# Mutating an antibody Fv against a bacterial ILEI/PANDER domain-containing protein

The target is an ILEI/PANDER domain-containing protein from bacteria: MAKFKVAHIHEQGNDMIIIPLDSSFNSKTDGQQADAMEAFQIAASSAGLRGAVVLIWKSGSYVKFRGPQQWHPFLKSPGIYQLVMANINKELTIH

The starting Fv, with VH and VL each numbered sequentially, is: VH: QVQLVQSGAEVKKPGASVKVSCKASGYTFTDHFINWMRQAPGQGLEWMGWIDPPSGYKKYADKFQGRVTFTLDTSISTAYMELSRLRSDDTAVYYCARFDDDTLALDYWGQGTLVTVSS VL: DVVMTQSPLSLPVTLGQPASISCRSSQSSKSRLRKNLLHWYLQKPGQSPQLLIYKISNRASGVPDRFSGSGSGTDFTLKISRVEAEDVGVYYCMQGFYTPFTFGQGTKLEIK

Co-folded model of the target and the binder:
Amino acid sequence: MAKFKVAHIHEQGNDMIIIPLDSSFNSKTDGQQADAMEAFQIAASSAGLRGAVVLIWKSGSYVKFRGPQQWHPFLKSPGIYQLVMANINKELTIH
Amino acid sequence: QVQLVQSGAEVKKPGASVKVSCKASGYTFTDHFINWMRQAPGQGLEWMGWIDPPSGYKKYADKFQGRVTFTLDTSISTAYMELSRLRSDDTAVYYCARFDDDTLALDYWGQGTLVTVSS
Amino acid sequence: DVVMTQSPLSLPVTLGQPASISCRSSQSSKSRLRKNLLHWYLQKPGQSPQLLIYKISNRASGVPDRFSGSGSGTDFTLKISRVEAEDVGVYYCMQGFYTPFTFGQGTKLEIK
Repeated sequence: MAKFKVAHIHEQGNDMIIIPLDSSFNSKTDGQQADAMEAFQIAASSAGLRGAVVLIWKSGSYVKFRGPQQWHPFLKSPGIYQLVMANINKELTIH
Repeated sequence: QVQLVQSGAEVKKPGASVKVSCKASGYTFTDHFINWMRQAPGQGLEWMGWIDPPSGYKKYADKFQGRVTFTLDTSISTAYMELSRLRSDDTAVYYCARFDDDTLALDYWGQGTLVTVSS
Repeated sequence: DVVMTQSPLSLPVTLGQPASISCRSSQSSKSRLRKNLLHWYLQKPGQSPQLLIYKISNRASGVPDRFSGSGSGTDFTLKISRVEAEDVGVYYCMQGFYTPFTFGQGTKLEIK
């Protein structure tokens, strides 16, 4: 059982479920990251959270993310990681 | 101490290009976006866009899209702004500034670079 | 684009008296993440702008406590409780809600 901080955000008519992850996530393969994305989406939906999951993490100075293409300009903006961390409002448990 | 030192003043003719440098010191260059602004003589401030040093992601204000290019040389902690097809109304002081993740604001600014465009 | 409108544009003040500068945005932030990204800068004569207040009401490092910021939605205010000679310059509000980031027109504070 693991607990994850969530910024569940409504942005311009769309819901995002933004999950900041530990920097160790960067060392996972593309396939492992895709599997994690699917698992987080299933868990978020089961917990009644509307929206698409977005994963965000740091690798050194890089802010990395995985999520729907339409949100990539938002995720590339300055201060996005700190904004997410300042707006944590839910917790998601994964069994 | 955080410092952003810009290149010196430039005088250009209409139609030319200018490239302004911004050398950072006193912090980890790749930890902060660099933003570019300009200020025409006697006028207010205008945001031109930003660049993210580690990724190279950039955003240009629509007004400058197609005429401005932001580049980096991370090995010397330096950002560059190039503005092409200069017009007389591009005469301004150009500033670089660091975006800070804690304040979510532009906390340190370069000294400014006057670019004069005249025939 | 978000238009930031400052008033007054010219502010002559007697030393030791209070000053107040208004900044109004053409729209409020609809982003939960960015709704508080309203900042104030001071540009002293012949200098680069310097950060004064960030996130509506937080003083930047080294800024005296006579400066305060407030506001919400579309209406924001910078106050100086007692104006000193060193406060002369042009004050700008800036919004970080949406790109392009935009500044107000500036308020020139002068000692009369």

Every structure and outcome here is a computed prediction, and none comes from a measurement.

## Round 1

What happens when the starting design takes VH P54G, VL S29Y and VL Y98F?

Predicted affinity falls sharply, and the starting design stays. VH P54 lies against target S61 and Y62, with a backbone hydrogen bond to Y62, while neither VL position has a steady target contact. Glycine may cost both packing and loop rigidity, but the variant cannot be placed reliably on the target, so the cause is uncertain.

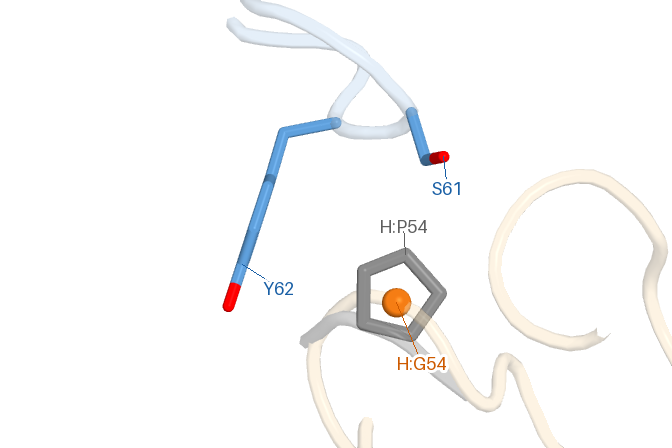
VH P54G is overlaid on the earlier design's pose, with the old side chain gray, the new residue orange and target S61 and Y62 blue. Here and below, any dashes link polar atoms that lie close in one sampled model; only those that persist from model to model count as bonds in the text.

## Round 2

How does the starting design respond to VH Y57D, VL R32T and VL L33I?

The modelled interaction gets stronger, and all three mutations carry forward. VL R32 rests on target I9, whereas T32 meets target H10 and hydrogen-bonds to its backbone, including through its own backbone. Threonine favors extended conformations, which may suit pairing with this strand.

VL I33 keeps leucine's largely hydrophobic contacts with target I9, F74, L83 and N87. VH D57 stays against target K76, now offering the lysine an opposite charge. Any of the three could contribute.

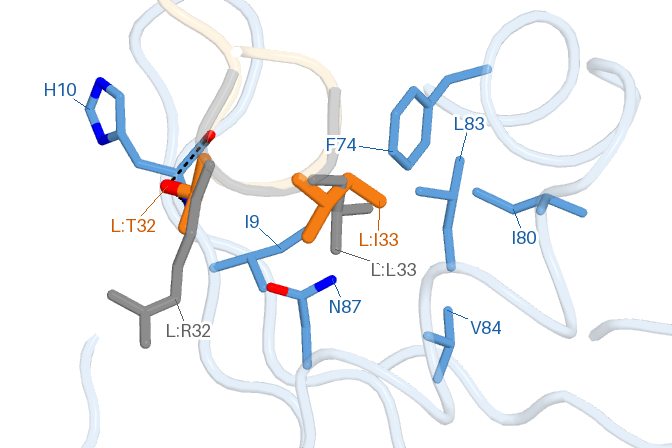
VL L33I and R32T appear with target I9, H10, F74, L83 and N87.

## Round 3

What does VH D101N alone do to the best design so far?

Predicted affinity rises, and N101 is kept. Both aspartate and asparagine at this CDR-H3 position sit against Q82 in a target helix, so the contacts do not explain the gain. A neutral amide may be cheaper to shield from water than a carboxylate.

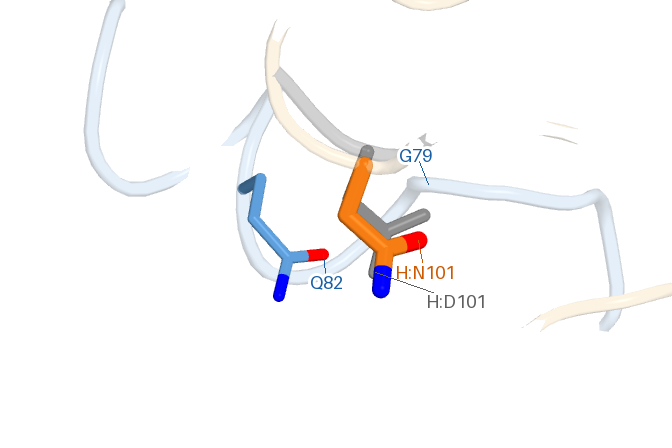
VH D101N is shown beside target G79 and Q82.

## Round 4

What follows from combining VH P54I, VH D57N and VL I33L?

The modelled interaction gets weaker, so the set is dropped. VH I54 still touches target S61 and Y62 but lacks the backbone hydrogen bond to Y62, and VH T30 loses its bond to target S61. VH N57 remains beside target K76 without a complementary charge.

VL L33 adds contacts with target L83 and V84, while its neighbor T32 shifts from target H10 to I9. The extra packing may not repay the lost polar interactions.

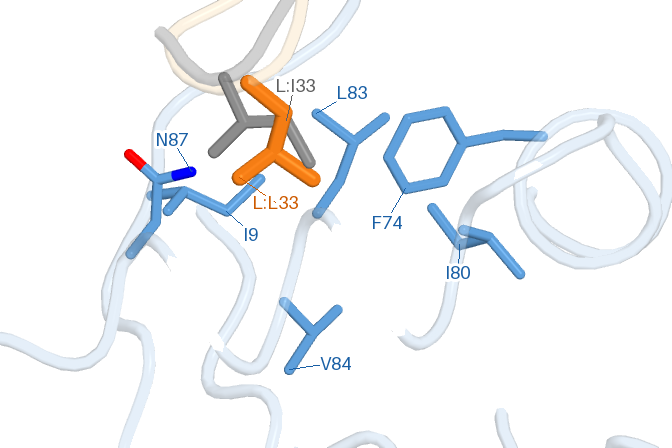
VL I33L sits among target I9, F74, L83, V84 and N87.

## Round 5

How does the design fare with VH W50R, VH D57P and VL I33V?

Predicted affinity falls steeply, and none is retained. Beforehand, VH W50 covers target S77 and P78, VH D57 meets target K76, and VL I33 touches target I9, F74 and N87. The variant has no dependable modelled arrangement. One possibility is that adding arginine and removing aspartate makes CDR-H2 too positive for a surface bearing a lysine.

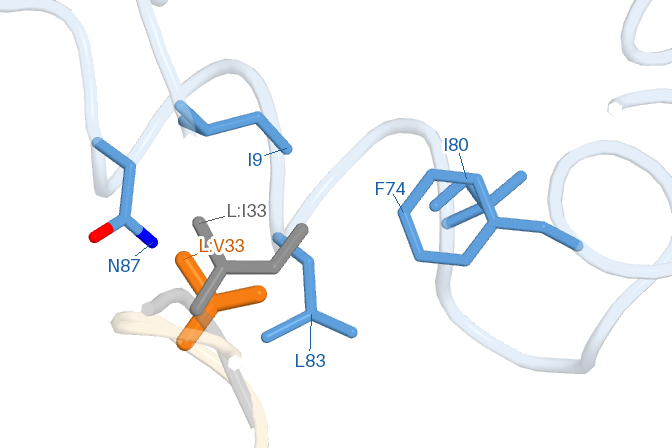
VL I33V is laid onto the earlier design's pose near target I9, F74, L83 and N87.

## Round 6

What is the effect of VH F33Y, VH N101D and VL I33L?

A much weaker modelled interaction leaves the best design so far unchanged. VH D101 only grazes target G79 and Q82, where asparagine sits against Q82. This reverses the gain isolated in round 3 and probably explains part of the loss.

VH Y33 preserves the contacts with target S77 and P78. VL L33 adds target L83, VL T32 again trades target H10 for I9, and VL R34 gains a hydrogen bond to the backbone of target P78.

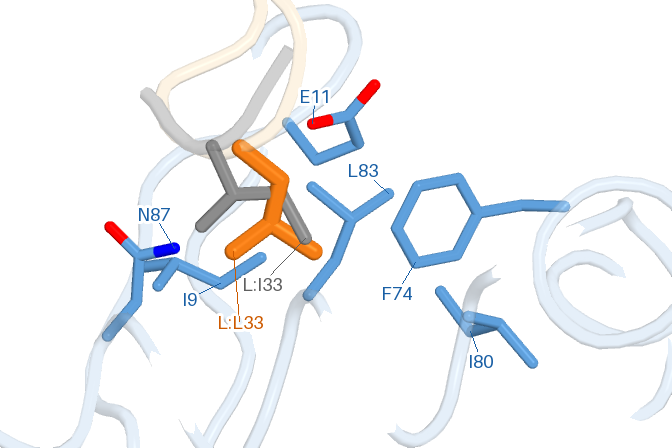
VL I33L is drawn with target I9, E11, F74, L83 and N87.

## Round 7

Where do VH F33M, VH W50F and VL L37W take the design?

Predicted affinity falls a long way, and the mutations are discarded. VH F33 and W50 both lie against target S77 and P78, and aromatic faces are good partners for a proline ring. Removing one ring and shrinking the other may undermine that fit, while tryptophan could crowd the spot where VL L37 brushes target L83. No trustworthy placement of the variant is available to check either idea.

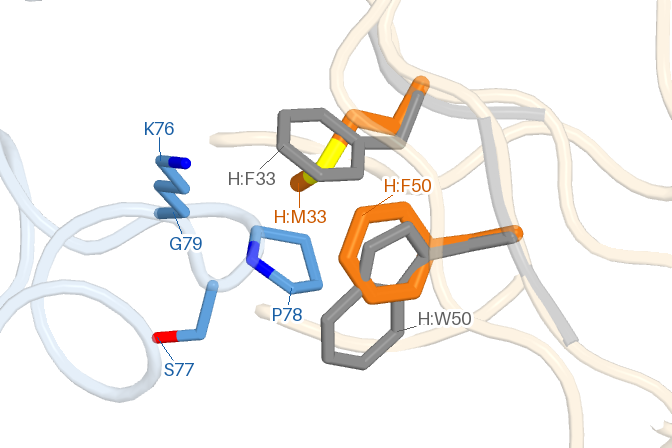
VH W50F and F33M are superimposed on the earlier design's pose beside target K76, S77, P78 and G79.

## Round 8

What comes of VH F33Y, VH P54G and VL I33L together?

The modelled interaction gets far weaker, so nothing carries forward. VH G54 keeps the backbone hydrogen bond to target Y62 but gives up proline's packing against S61 and Y62, suggesting that the bond alone is not enough.

VH Y33 gains a hydrogen bond to the backbone of target K76. VL L33 reaches target L83, and VL T32 moves from target H10 to I9, a shift that accompanies I33L in rounds 4 and 6 too.

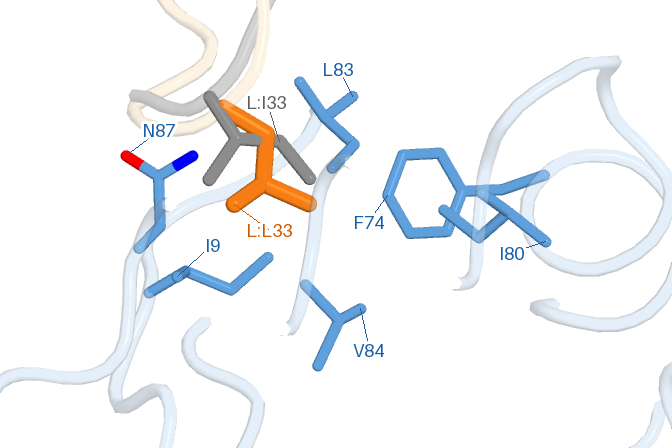
Target I9, F74, L83, V84 and N87 are shown around VL I33L.

## Round 9

What does the single mutation VH W50D do?

Predicted affinity falls, and tryptophan stays. Its broad ring covers target S77 and P78, whereas aspartate hardly reaches P78. VH L104 also loses its packing against target L83. The loss belongs to this one mutation, probably because a short, charged side chain cannot replace an aromatic surface against proline.

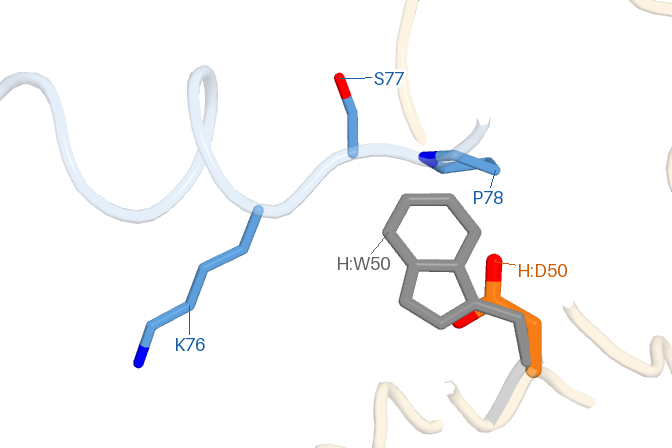
VH W50D appears next to target K76, S77 and P78.

## Round 10

How do VH S55Y, VH L104V and VL S31K affect the design?

They make the modelled interaction much weaker and are set aside. VL S31 hydrogen-bonds to target E11, but lysine only skims H10, E11 and Q12 despite its complementary charge. VL T32 and I33 pick up bonds to target E11, while T32 loses its backbone pairing with target H10.

VH Y55 engages target Y62 more fully than serine and bonds to the backbone of target V63. However, VH P54 loses its contact with target S61 and its bond to Y62, and VH V104 sits more loosely on target L83. The larger residues may be displacing their neighbors.

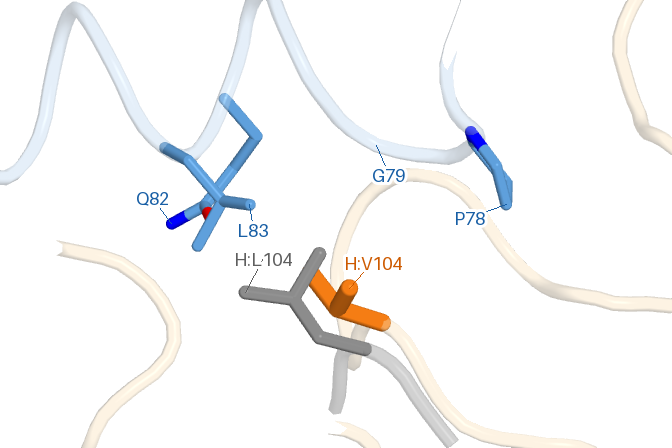
VH L104V is shown with target P78, G79, Q82 and L83.

## Round 11

What results from VH D52N, VH P54V and VL F101Y?

Predicted affinity rises, making this the best design so far. VH V54 preserves both the packing against target S61 and Y62 and the backbone bond to Y62, a combination that G54 and I54 lack.

VH position 52 has no steady target contact before or after. VL Y101 touches target P78 more lightly than phenylalanine does, and VH F99 gains contact with target G79. These small changes do not reveal which mutation helps.

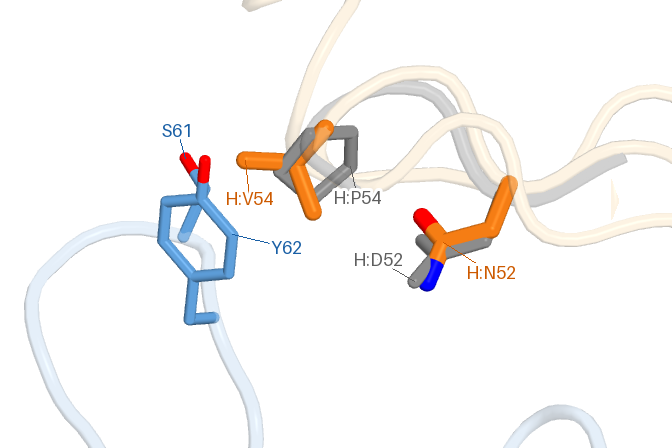
VH P54V and D52N are drawn near target S61 and Y62.

## Round 12

What happens with VH S55G, VH N101T and VL L37F?

The modelled interaction weakens greatly, so the round 11 design stands. VH G55 remains at the fringe of target Y62, and VH T101 still meets target Q82. VL F37 presses closer to target L83, VL F97 gains contact with target F74, and VL Y98 bonds to target E11.

Against those gains, VH L104 loses target L83, and the hydrogen bonds from VH T30 to target S61 and VH V54 to target Y62 disappear. Glycine may loosen CDR-H2, and phenylalanine may compete with VH L104.

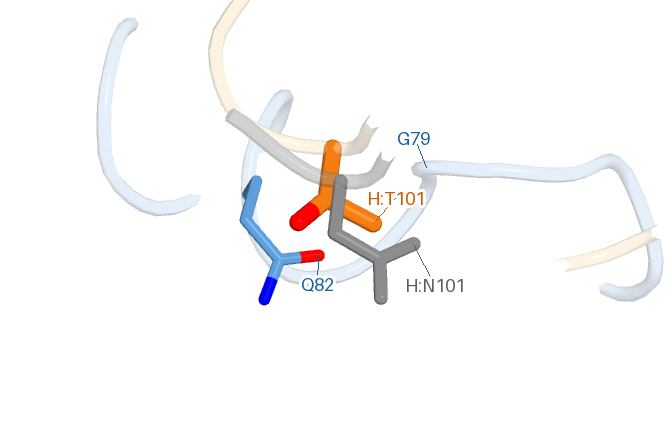
VH N101T appears beside target G79 and Q82.

## Round 13

How does the design respond to VH V54E, VL R34S and VL Y101G?

Predicted affinity drops sharply, and all three are left behind. VH E54 keeps only its packing against target Y62, and VH T30 loses its bond to target S61. VL R34 bonds to the backbone of target P78 and lies along L83, but serine seems too short to do either. VL G101 gives up a light touch on target P78. Although VH W50 gains contact with target K76, the combined losses probably dominate.

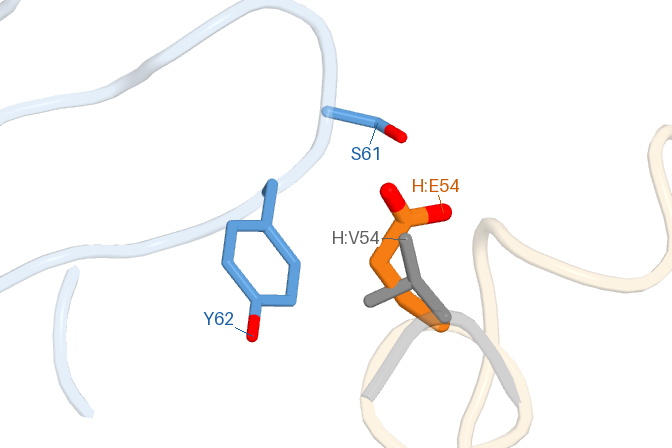
VH V54E is shown with target S61 and Y62.

## Round 14

What do VH L104V, VL S31T and VL L37V change?

Predicted affinity stays about level, and the set is not adopted. VH V104 retains contact with target L83, and VL V37 remains marginal there. VL T31 exchanges serine's bond to target E11 for backbone pairing with target Q12, while VL I33 adds target V84. These conservative changes appear tolerable together, suggesting that L104V is not the main problem in round 10.

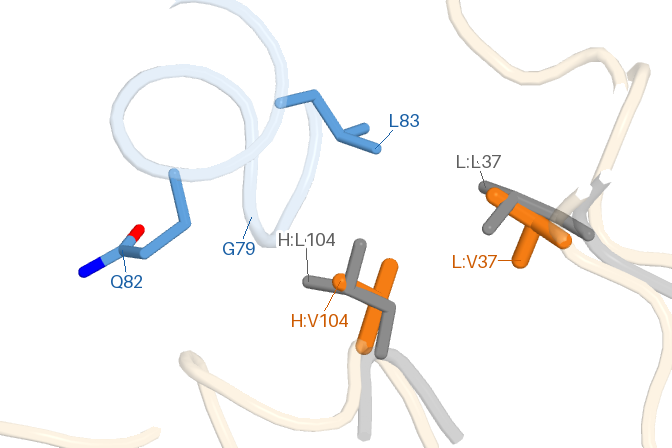
VH L104V and VL L37V are drawn with target G79, Q82 and L83.

## Round 15

What does VL T32R do on its own?

The modelled interaction is essentially unchanged, and threonine stays. In this background, both residues simply rest against target H10. Restoring the original arginine has little effect, which cautions against crediting the round 2 gain to threonine alone.

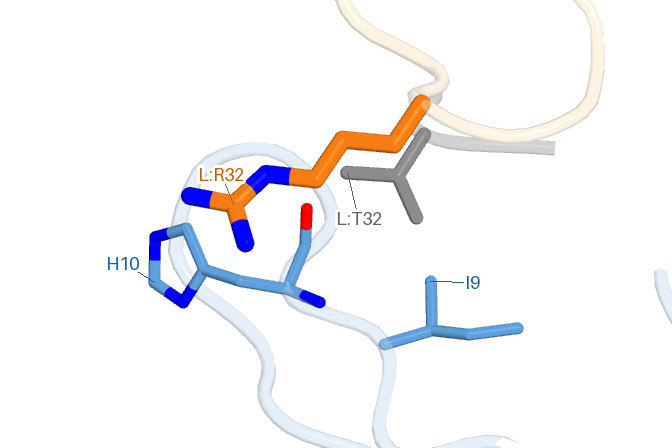
VL T32R appears beside target I9 and H10.

## What the predictions favor

The best design overall comes from round 11, with predicted affinity far above the start: VH: QVQLVQSGAEVKKPGASVKVSCKASGYTFTDHFINWMRQAPGQGLEWMGWINPVSGDKKYADKFQGRVTFTLDTSISTAYMELSRLRSDDTAVYYCARFDNDTLALDYWGQGTLVTVSS VL: DVVMTQSPLSLPVTLGQPASISCRSSQSSKSTIRKNLLHWYLQKPGQSPQLLIYKISNRASGVPDRFSGSGSGTDFTLKISRVEAEDVGVYYCMQGFYTPYTFGQGTKLEIK

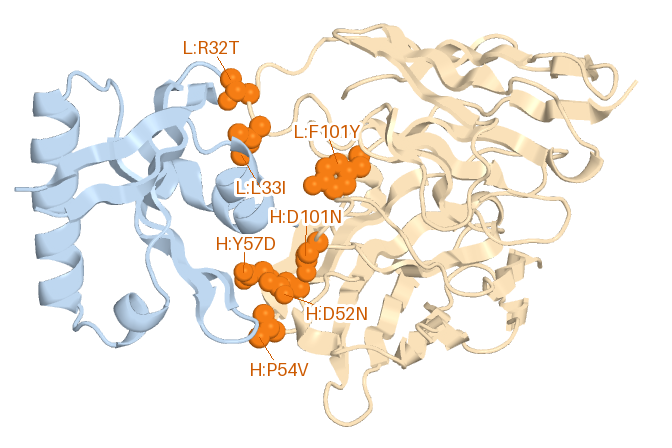
The whole complex shows the target in pale blue and the binder in pale orange, with side chains that differ from the start as orange spheres.

This design carries VH D52N, P54V, Y57D and D101N, with VL R32T, L33I and F101Y.

The predictions favor aromatic residues at VH 33, 50 and 99 around target P78, and a neutral amide at VH 101 beside target Q82. Single mutations give the clearest advice: avoid aspartate at VH 50 and 101.

The other preferences are inferred from combined mutations. Target S61 and Y62 suit hydrogen-bonding partners at VH 30 and 31, plus a compact valine or proline at VH 54. Target K76 appears to suit an acidic VH 57. The patch around target I9, F74 and L83 favors isoleucine at VL 33, supported by an aliphatic VH 104 and the long arginine at VL 34. Near target H10 and E11, a small hydroxyl side chain fits VL 31, while VL 32 accepts threonine or arginine.

The predictions disfavor combinations that strip aromatic surface from around target P78, put glycine in CDR-H2, or add bulk at the expense of existing backbone hydrogen bonds.